The target is a TonB C-terminal domain-containing protein from Flavobacteriaceae.

Target sequence: MKLKLIYLTFIIGFLNISIVHSQADLKLAKKKNGKTVHFTMVDKTPFENDCDGESDDKERTKCLEKSLRDEILTLIEKDYEYSGEMYVWFTVDKKGNVTDIATKGFPSAPDFEKDIKKAVMELKLTKSTYRNRKANVRCYTRVLPEIISPKK

Starting minibinder sequence: SKAEEIMDVLQAMFQEAMEYRELLLNGEDDEEEDEEEDEEVLQAAYQFMLDMMTDFIERNVLNQ

Backbone model:
């Protein structure tokens, strides 16, 4: 089976269609106050971390994801036994407030996703800058089975 | 089915990439150099999203 070739074609096709036609579709977009920057590119992330020692960009990104994930999971009171993959996105606006929370579980876990969104709303966040200008920041983390699964 | 669940996740990741592009391009522009900065930021975010999708596919699709 040529699954690797199939997935590459699928991803490339999706991204190429998005890139080529996105300019036309953007006139439908809703206006936002201020530029939004990905959390890996901001001068300082809006959440606490110990990732300044990471010199490799990919390792720094993993460190940032872990810091955010750990804080979110600490805020969740209920114990979940979830063996799937949970993806979490949210925006921290220029004022340090959370907006635009999105989650996607594989498999779906509506109760867990609800508590994740609650925890995201309770995060202790600070204002961020990009090139010394205040910026909205799009943050991302994921929870993988080896992180949630009890001990091992 | 399993295939439908996988496609749902990929669609969610693709939707995130589209929404991020909207958020970046519809924010306040500061000056004439914003176009080059916008392209750099957008390209980095798309590369991040591509890496996320690839990792998901490797884990859940290529895992026979």
């Amino acid at each position: 089976m040529k699954l690797k070739l199939i997935y590459l074609t699928f991803i490339i096709g999706f991204l190429n269609i998005s890139i080529v036609h996105s300019q036309a579709d953007l006139k439908l977009a809703k206006k936002k106050n201020g530029k939004t920057v990905h959390f890996t590119m901001v001068d300082k992330t809006p959440f606490e971390n110990d990732c300044d020692g990471e010199s490799d960009d990919k390792e720094r990104t993993k460190c940032l994801e872990k810091s955010l994930r750990d804080e979110i999971l600490t805020l969740i009171e209920k114990d979940y036994e979830y063996s799937g993959e949970m993806y979490v996105w949210f925006t921290v606006d220029k004022k340090g407030n959370v907006t635009d929370i999105a989650t996607k579980g594989f498999p779906s876990a509506p109760d867990f996703e609800k508590d994740i969104k609650k925890a995201v709303m309770e995060l202790k966040l600070t204002k961020s800058t990009y090139r010394n200008r205040k910026a909205n920041v799009r943050c991302y983390t994921r929870v993988l089975p080896e992180i949630i699964s009890p001990k091992k | 089915s399993k295939a439908e669940e996988i496609m749902d996740v990929l669609q969610a990741m693709f939707q995130e990439a589209m929404e991020y592009r909207e958020l970046l391009l519809n924010g306040e522009d500061d000056e004439e150099e914003d176009e080059e900065e916008d392209e750099e930021v957008l390209q980095a975010a798309y590369q991040f999203m591509l890496d996320m999708m690839t990792d998901f596919i490797e884990r859940n699709v290529l895992n026979q």

Nothing here is measured in a lab: every structure, and the verdict on every mutation, is a computed prediction.

How does V41A/M49F/I57W, in the binder's second helix, compare with the starting design?

It outperforms the start in silico and becomes the current lead. V41 rests against target V37, M41 and Y130, whereas alanine only grazes the last two. F49 brushes target H38, and W57 keeps target I11 but loses Y7. These thinner contacts do not explain the gain, and no single mutation can take the credit.

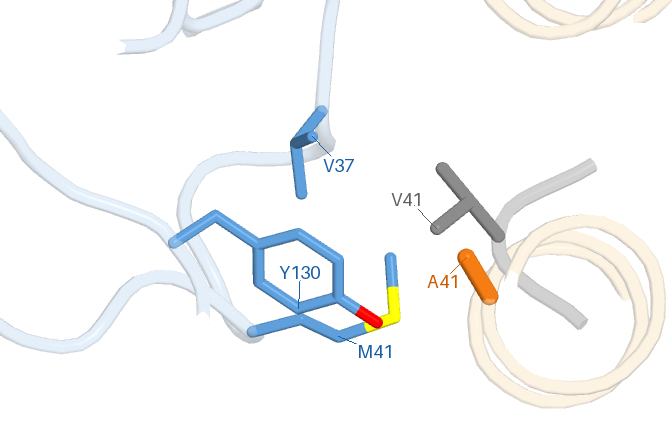
V41A beside target V37, M41 and Y130, with the old side chain gray, the new one orange and target residues blue. These views use one predicted model apiece and draw its polar contacts as dashes; the text counts only contacts that most of the models share.

What happens when the current lead takes F14Y/D34P/A45E?

The variant underperforms in silico and is set aside. In the first helix, Y14 keeps target L15 but trades N16 and I19 for S18, while loop position 34 has no stable contact either way. The binder shifts, and E45 loses alanine's packing against target H38, perhaps because a larger, charged group fits poorly there.

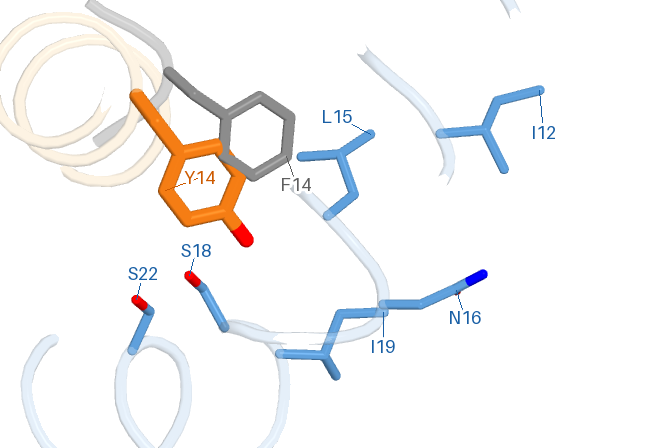
F14Y near target L15, N16, S18 and I19.

What is the effect of F14S/Q15F/L62S?

It is predicted to be severely damaging. The serines give up most of the packing that F14 has with target L15, N16 and I19, and that L62 has with target K4. F15 gains target S22, which probably cannot offset the lost nonpolar surface.

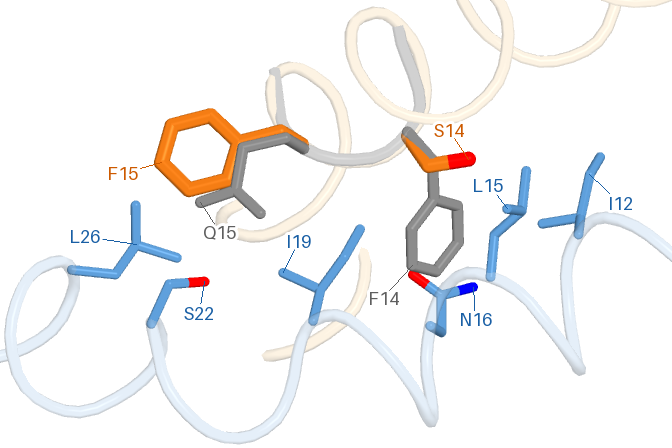
F14S and Q15F with target L15, N16, I19, S22 and L26.

How does the first helix respond to E16D/L23E?

The pair is predicted to be tolerated, and the current lead stays. D16 preserves the salt bridge to target R138 and hydrogen-bonds to target W89 and Y140, so a shorter acid seems to serve. E23 adds hydrogen bonds to target T36 but lies near the like charge of target D100, effects that may cancel.

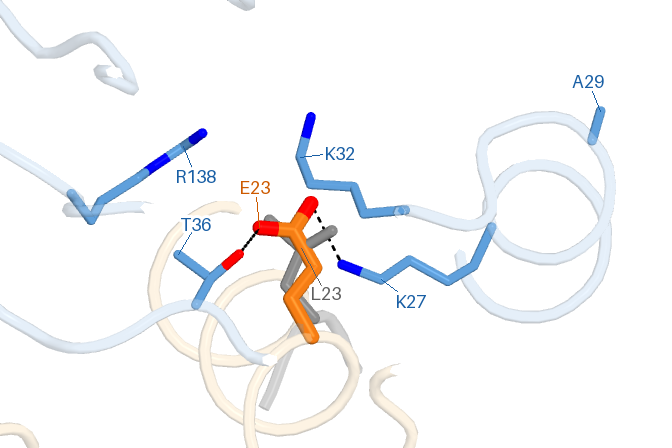
L23E among target K27, A29, K32 and T36.

Where does E5F/A41M/R59K rank?

It underperforms in silico by a wide margin. F5 still lies against target F106, and methionine at 41 reaches target M41 and Y130. K59, however, loses arginine's salt bridge to target E85, hydrogen bond to Y87 and packing with L144. Arginine's branched tip may matter beyond its charge, though the mutation is not tested alone.

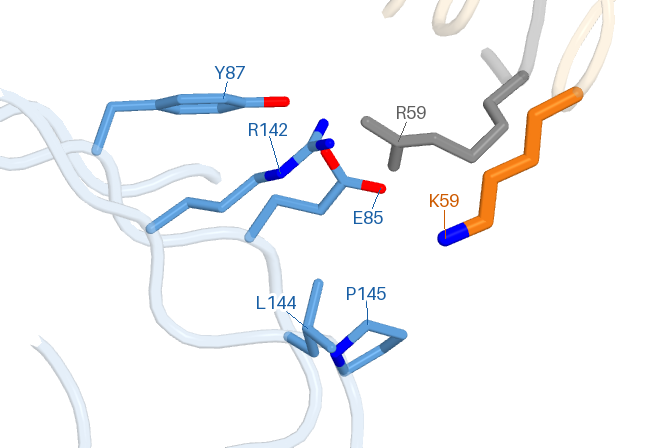
R59K with target E85, Y87, R142 and L144.

What does I6F/E37R do?

This variant is predicted to be harmless, but is not carried forward. F6 meets target F106 as isoleucine does. In the second helix, R37 still touches target R131 but forfeits the salt bridges to R131 and R133, suggesting that these particular ion pairs contribute little.

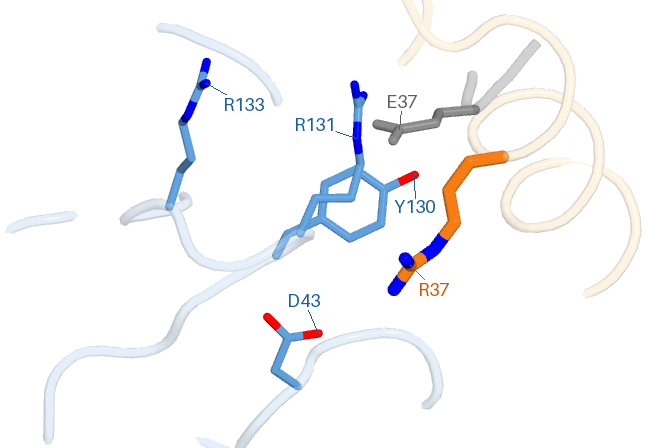
E37R near target Y130, R131 and R133.

How does E19D/F48Y fare?

Predicted to be advantageous, it becomes the current lead. Midway along the second helix, Y48 retains the ring's contacts with target H38, F39, T61 and Y140 and adds a hydrogen bond to target E65. D19 merely loses a glancing contact with target L26. The new hydroxyl is the likelier cause, although the two mutations are never separated.

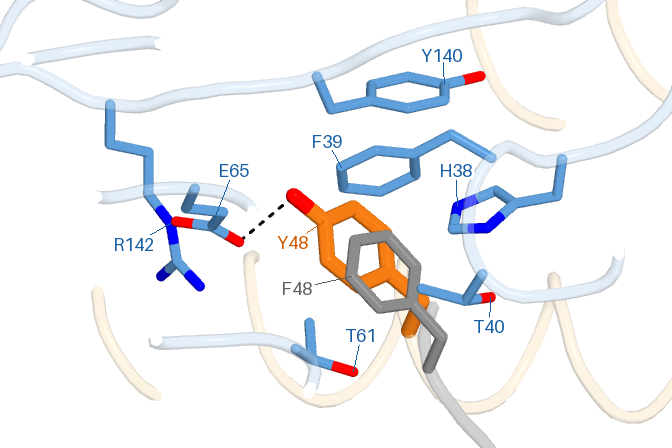
F48Y amid target H38, F39, T61, E65 and Y140.

What follows from R21S/D30Q/A45K?

The combination is predicted to be very harmful. R21, in the first helix, hydrogen-bonds to the backbone of target I19 and lies along I19 and S22; serine only skims target A29 and K32 as the binder moves. Loop residue Q30 grazes target K35. K45 stays against target H38, but binder Y20 loses its hydrogen bond to that residue's backbone. Both a lost anchor and crowding could contribute.

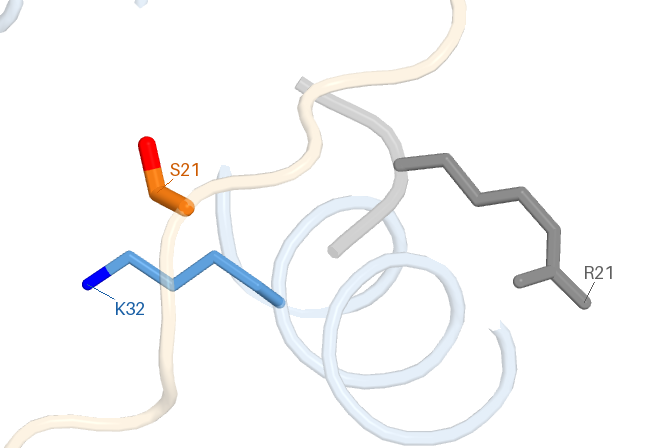
R21S near target K32, with the old binder overlaid on the new pose.

Does D8E, in the first helix, make a difference?

It performs about the same in silico and is not adopted. Either acid forms a salt bridge with target K104, whose flexible side chain can probably accommodate both lengths.

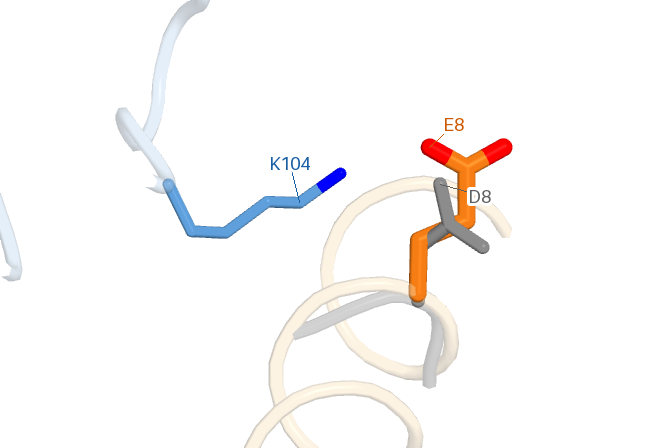
D8E beside target K104.

How does R21W/M53L compare with the current lead?

It falls far short, underperforming in silico. Position 53 has no lasting target contact before or after. W21 loses arginine's hold on target I19 and S22, and the binder shifts, breaking the hydrogen bond between its E16 and target Y140. A rigid indole appears to be a poor substitute for arginine's long, polar reach.

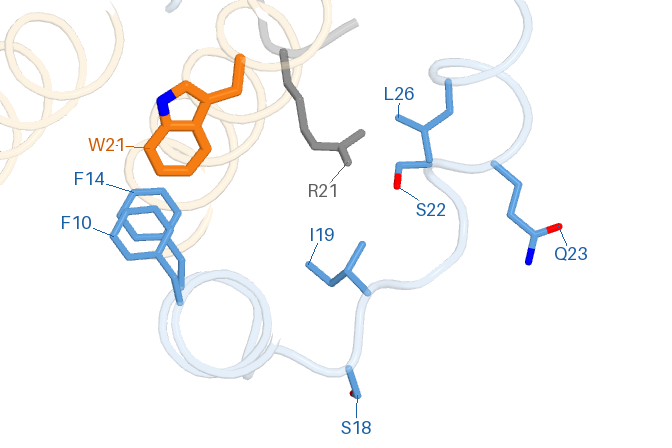
R21W with target S18, I19, S22 and L26.

What is the result of R21V/D30Q/D51W?

The variant is predicted to be highly damaging. Q30 gains target N33 and G34, and W51 settles against target K58 and T61, yet V21 keeps only a faint contact with target S22. Serine, tryptophan and valine at 21 all accompany a displaced binder and a large loss, which implicates R21 even though it never changes alone.

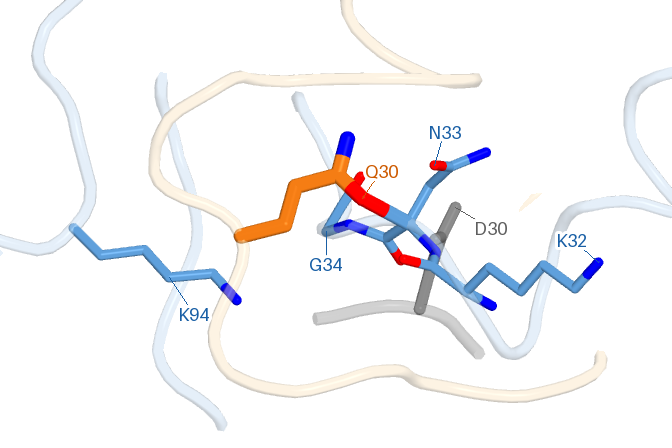
D30Q near target K32, N33 and G34, with the old binder overlaid on the new pose.

What happens with A41V, a return to the starting residue?

This mutation is predicted to be helpful and joins the current lead. Valine packs against target V37, M41 and Y130, apparently filling a hydrophobic space that alanine leaves open, and binder Y20 regains its hydrogen bond to the backbone of target T36. The first variant therefore probably gains in spite of V41A.

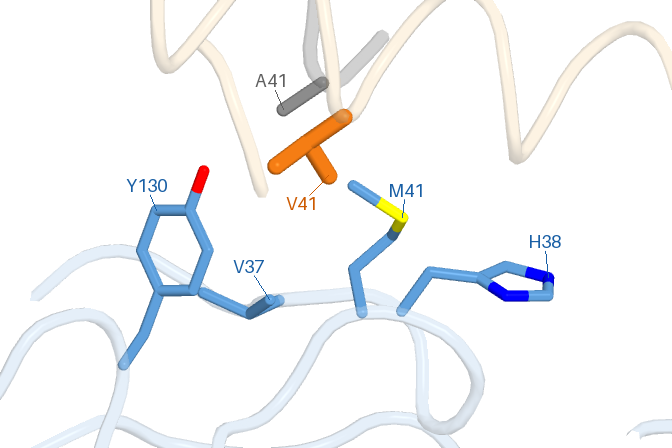
A41V with target V37, H38, M41 and Y130.

How does the second helix take F56Q?

The mutation is predicted to be strongly harmful. F56 nestles against target E85, Y87 and F106. Glutamine hydrogen-bonds to the first two but loses F106, and the binder moves. Polar bonds seem unable to replace a ring on this largely aromatic surface.

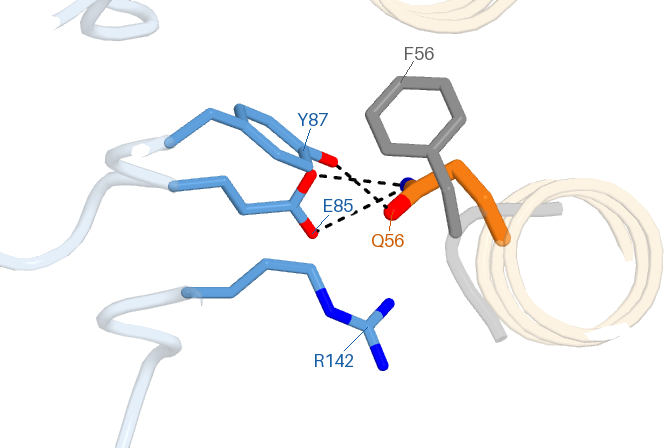
F56Q near target E85, Y87 and R142, with the old binder overlaid on the new pose.

Where does F14L/E16I stand?

It underperforms the current lead in silico. Binder position 14 switches from target F14 to target L15. I16 still touches target W89 and Y140 but cannot form the salt bridge to R138 or the hydrogen bond to Y140. Since a variant with aspartate here is tolerated, the missing carboxylate is a plausible cause, though F14L may share the blame.

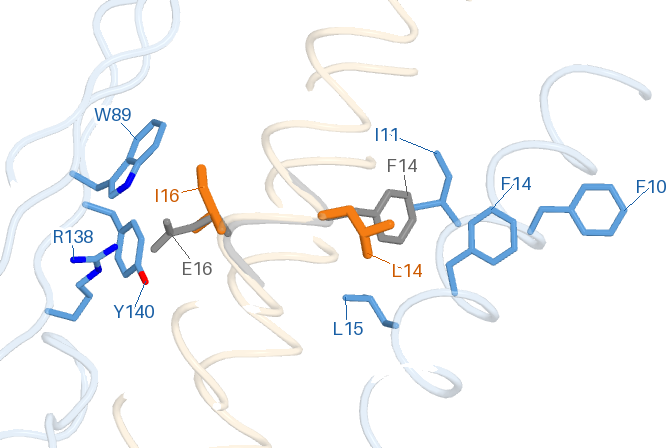
E16I and F14L with target F14, L15, W89, R138 and Y140.

What does V9Q do to the complex?

It is predicted to be severely damaging. V9, in the first helix, lies against target K104 and F106. With glutamine the binder cannot be placed reliably, so its new contacts are unknown. The site probably calls for a compact, nonpolar side chain.

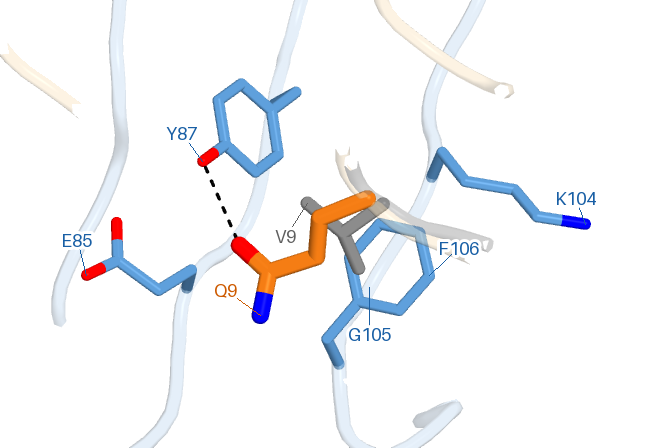
V9Q near target Y87, K104 and F106.

How does the charge reversal E40R turn out?

This mutation, early in the second helix, is predicted to be harmful. E40 packs against target M41 and forms a salt bridge with target R131; arginine loses the bridge and most of the packing. Binder D34 picks up R131, but binder V41 parts from target V37, so the cost may involve packing as well as charge.

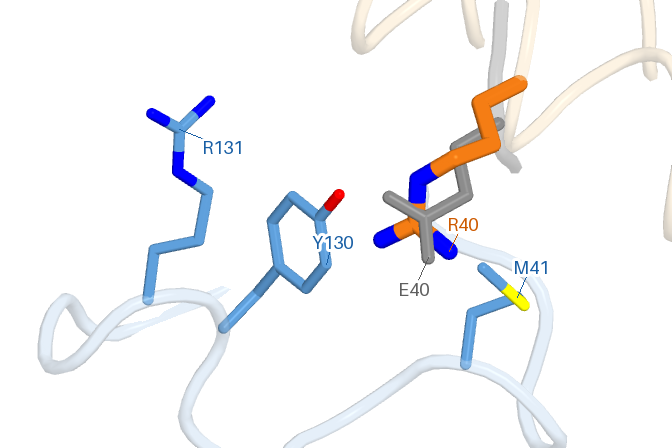
E40R beside target M41, Y130 and R131.

What is the effect of M52Q, in the second helix?

The variant greatly underperforms in silico. M52 sits against target Y87 and W89, while glutamine touches target Y140 instead. Binder M13 also loses target W89, and binder E16 loses target Y140. The two side chains are similar in size, so polarity is the likely problem among these rings.

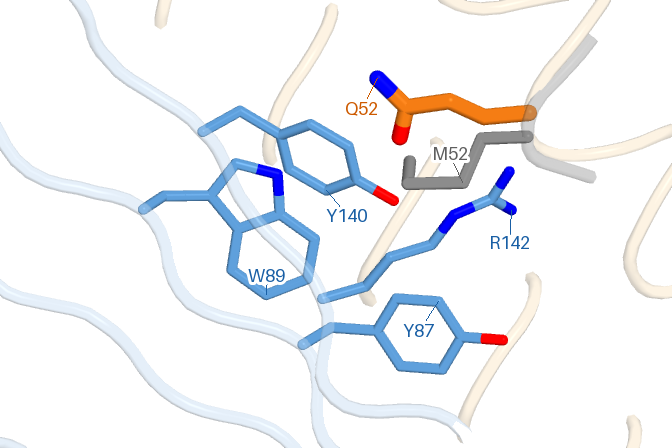
M52Q among target Y87, W89 and Y140.

How does E5F/D55Y fare?

The pair is predicted to be very damaging, and no reliable binding arrangement emerges. In the current lead, E5 touches target F106 and D55 forms a salt bridge with target R142, which tyrosine cannot do. E5F also occurs in an earlier variant with a large loss, so either mutation could be responsible.

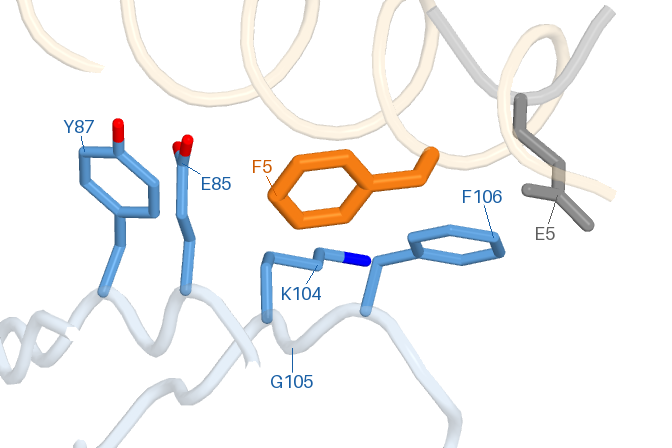
E5F near target K104, G105 and F106.

Does W57V, late in the second helix, change the ranking?

It is predicted to be tolerated, and the current lead keeps W57. Tryptophan rests on target L3 and Y7, whereas valine makes no persistent contact, suggesting that this packing adds little.

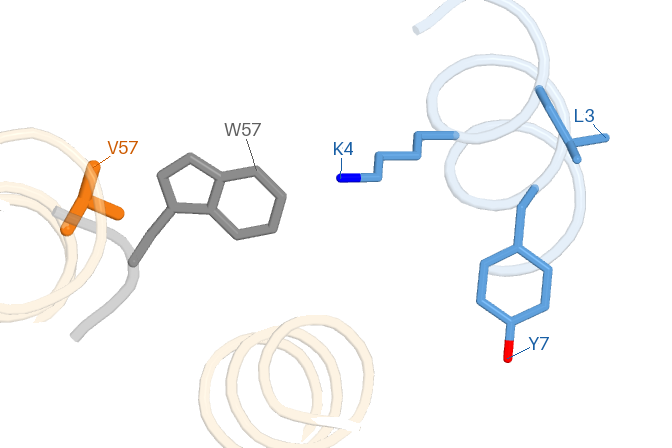
W57V with target L3, K4 and Y7.

The best design overall carries E19D/F48Y/M49F/I57W. It far outperforms the start in silico, and its interface is predicted with confidence.

Final sequence: SKAEEIMDVLQAMFQEAMDYRELLLNGEDDEEEDEEEDEEVLQAAYQYFLDMMTDFWERNVLNQ

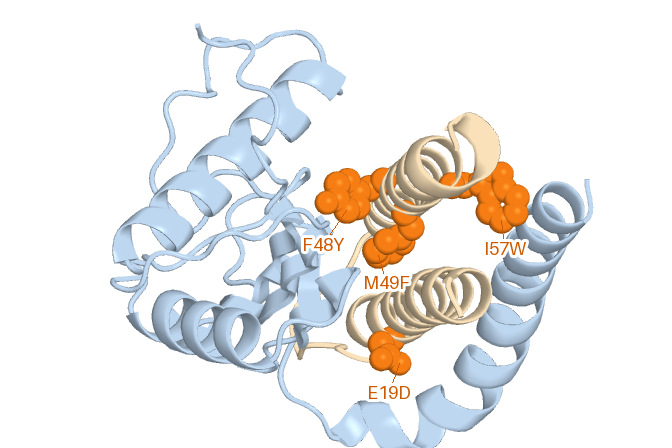
The whole final complex, with the target pale blue, the binder pale orange and side chains that differ from the start as orange spheres.

The predictions favor a binder that covers target Y87, W89 and F106 with nonpolar side chains: compact V9, flexible M52 and aromatic F56, each of which suffers badly from a change to glutamine. They also prefer valine to alanine at 41, against target V37, M41 and Y130, and glutamate to arginine at 40, beside target R131.

Less certainly, because the evidence comes from combined mutations, they favor tyrosine at 48 for target E65, an acid at 16 for target R138, arginine at 21 for the target helix around S18 and I19, and arginine at 59 for target E85 and Y87. Binder positions 6, 8, 23, 37 and 57 appear more forgiving. The predictions argue against polar groups on the aromatic patch and charge reversal at 40, and suggest caution over replacing binder E5, F14, R21 or D55, or putting a large, charged residue at 45.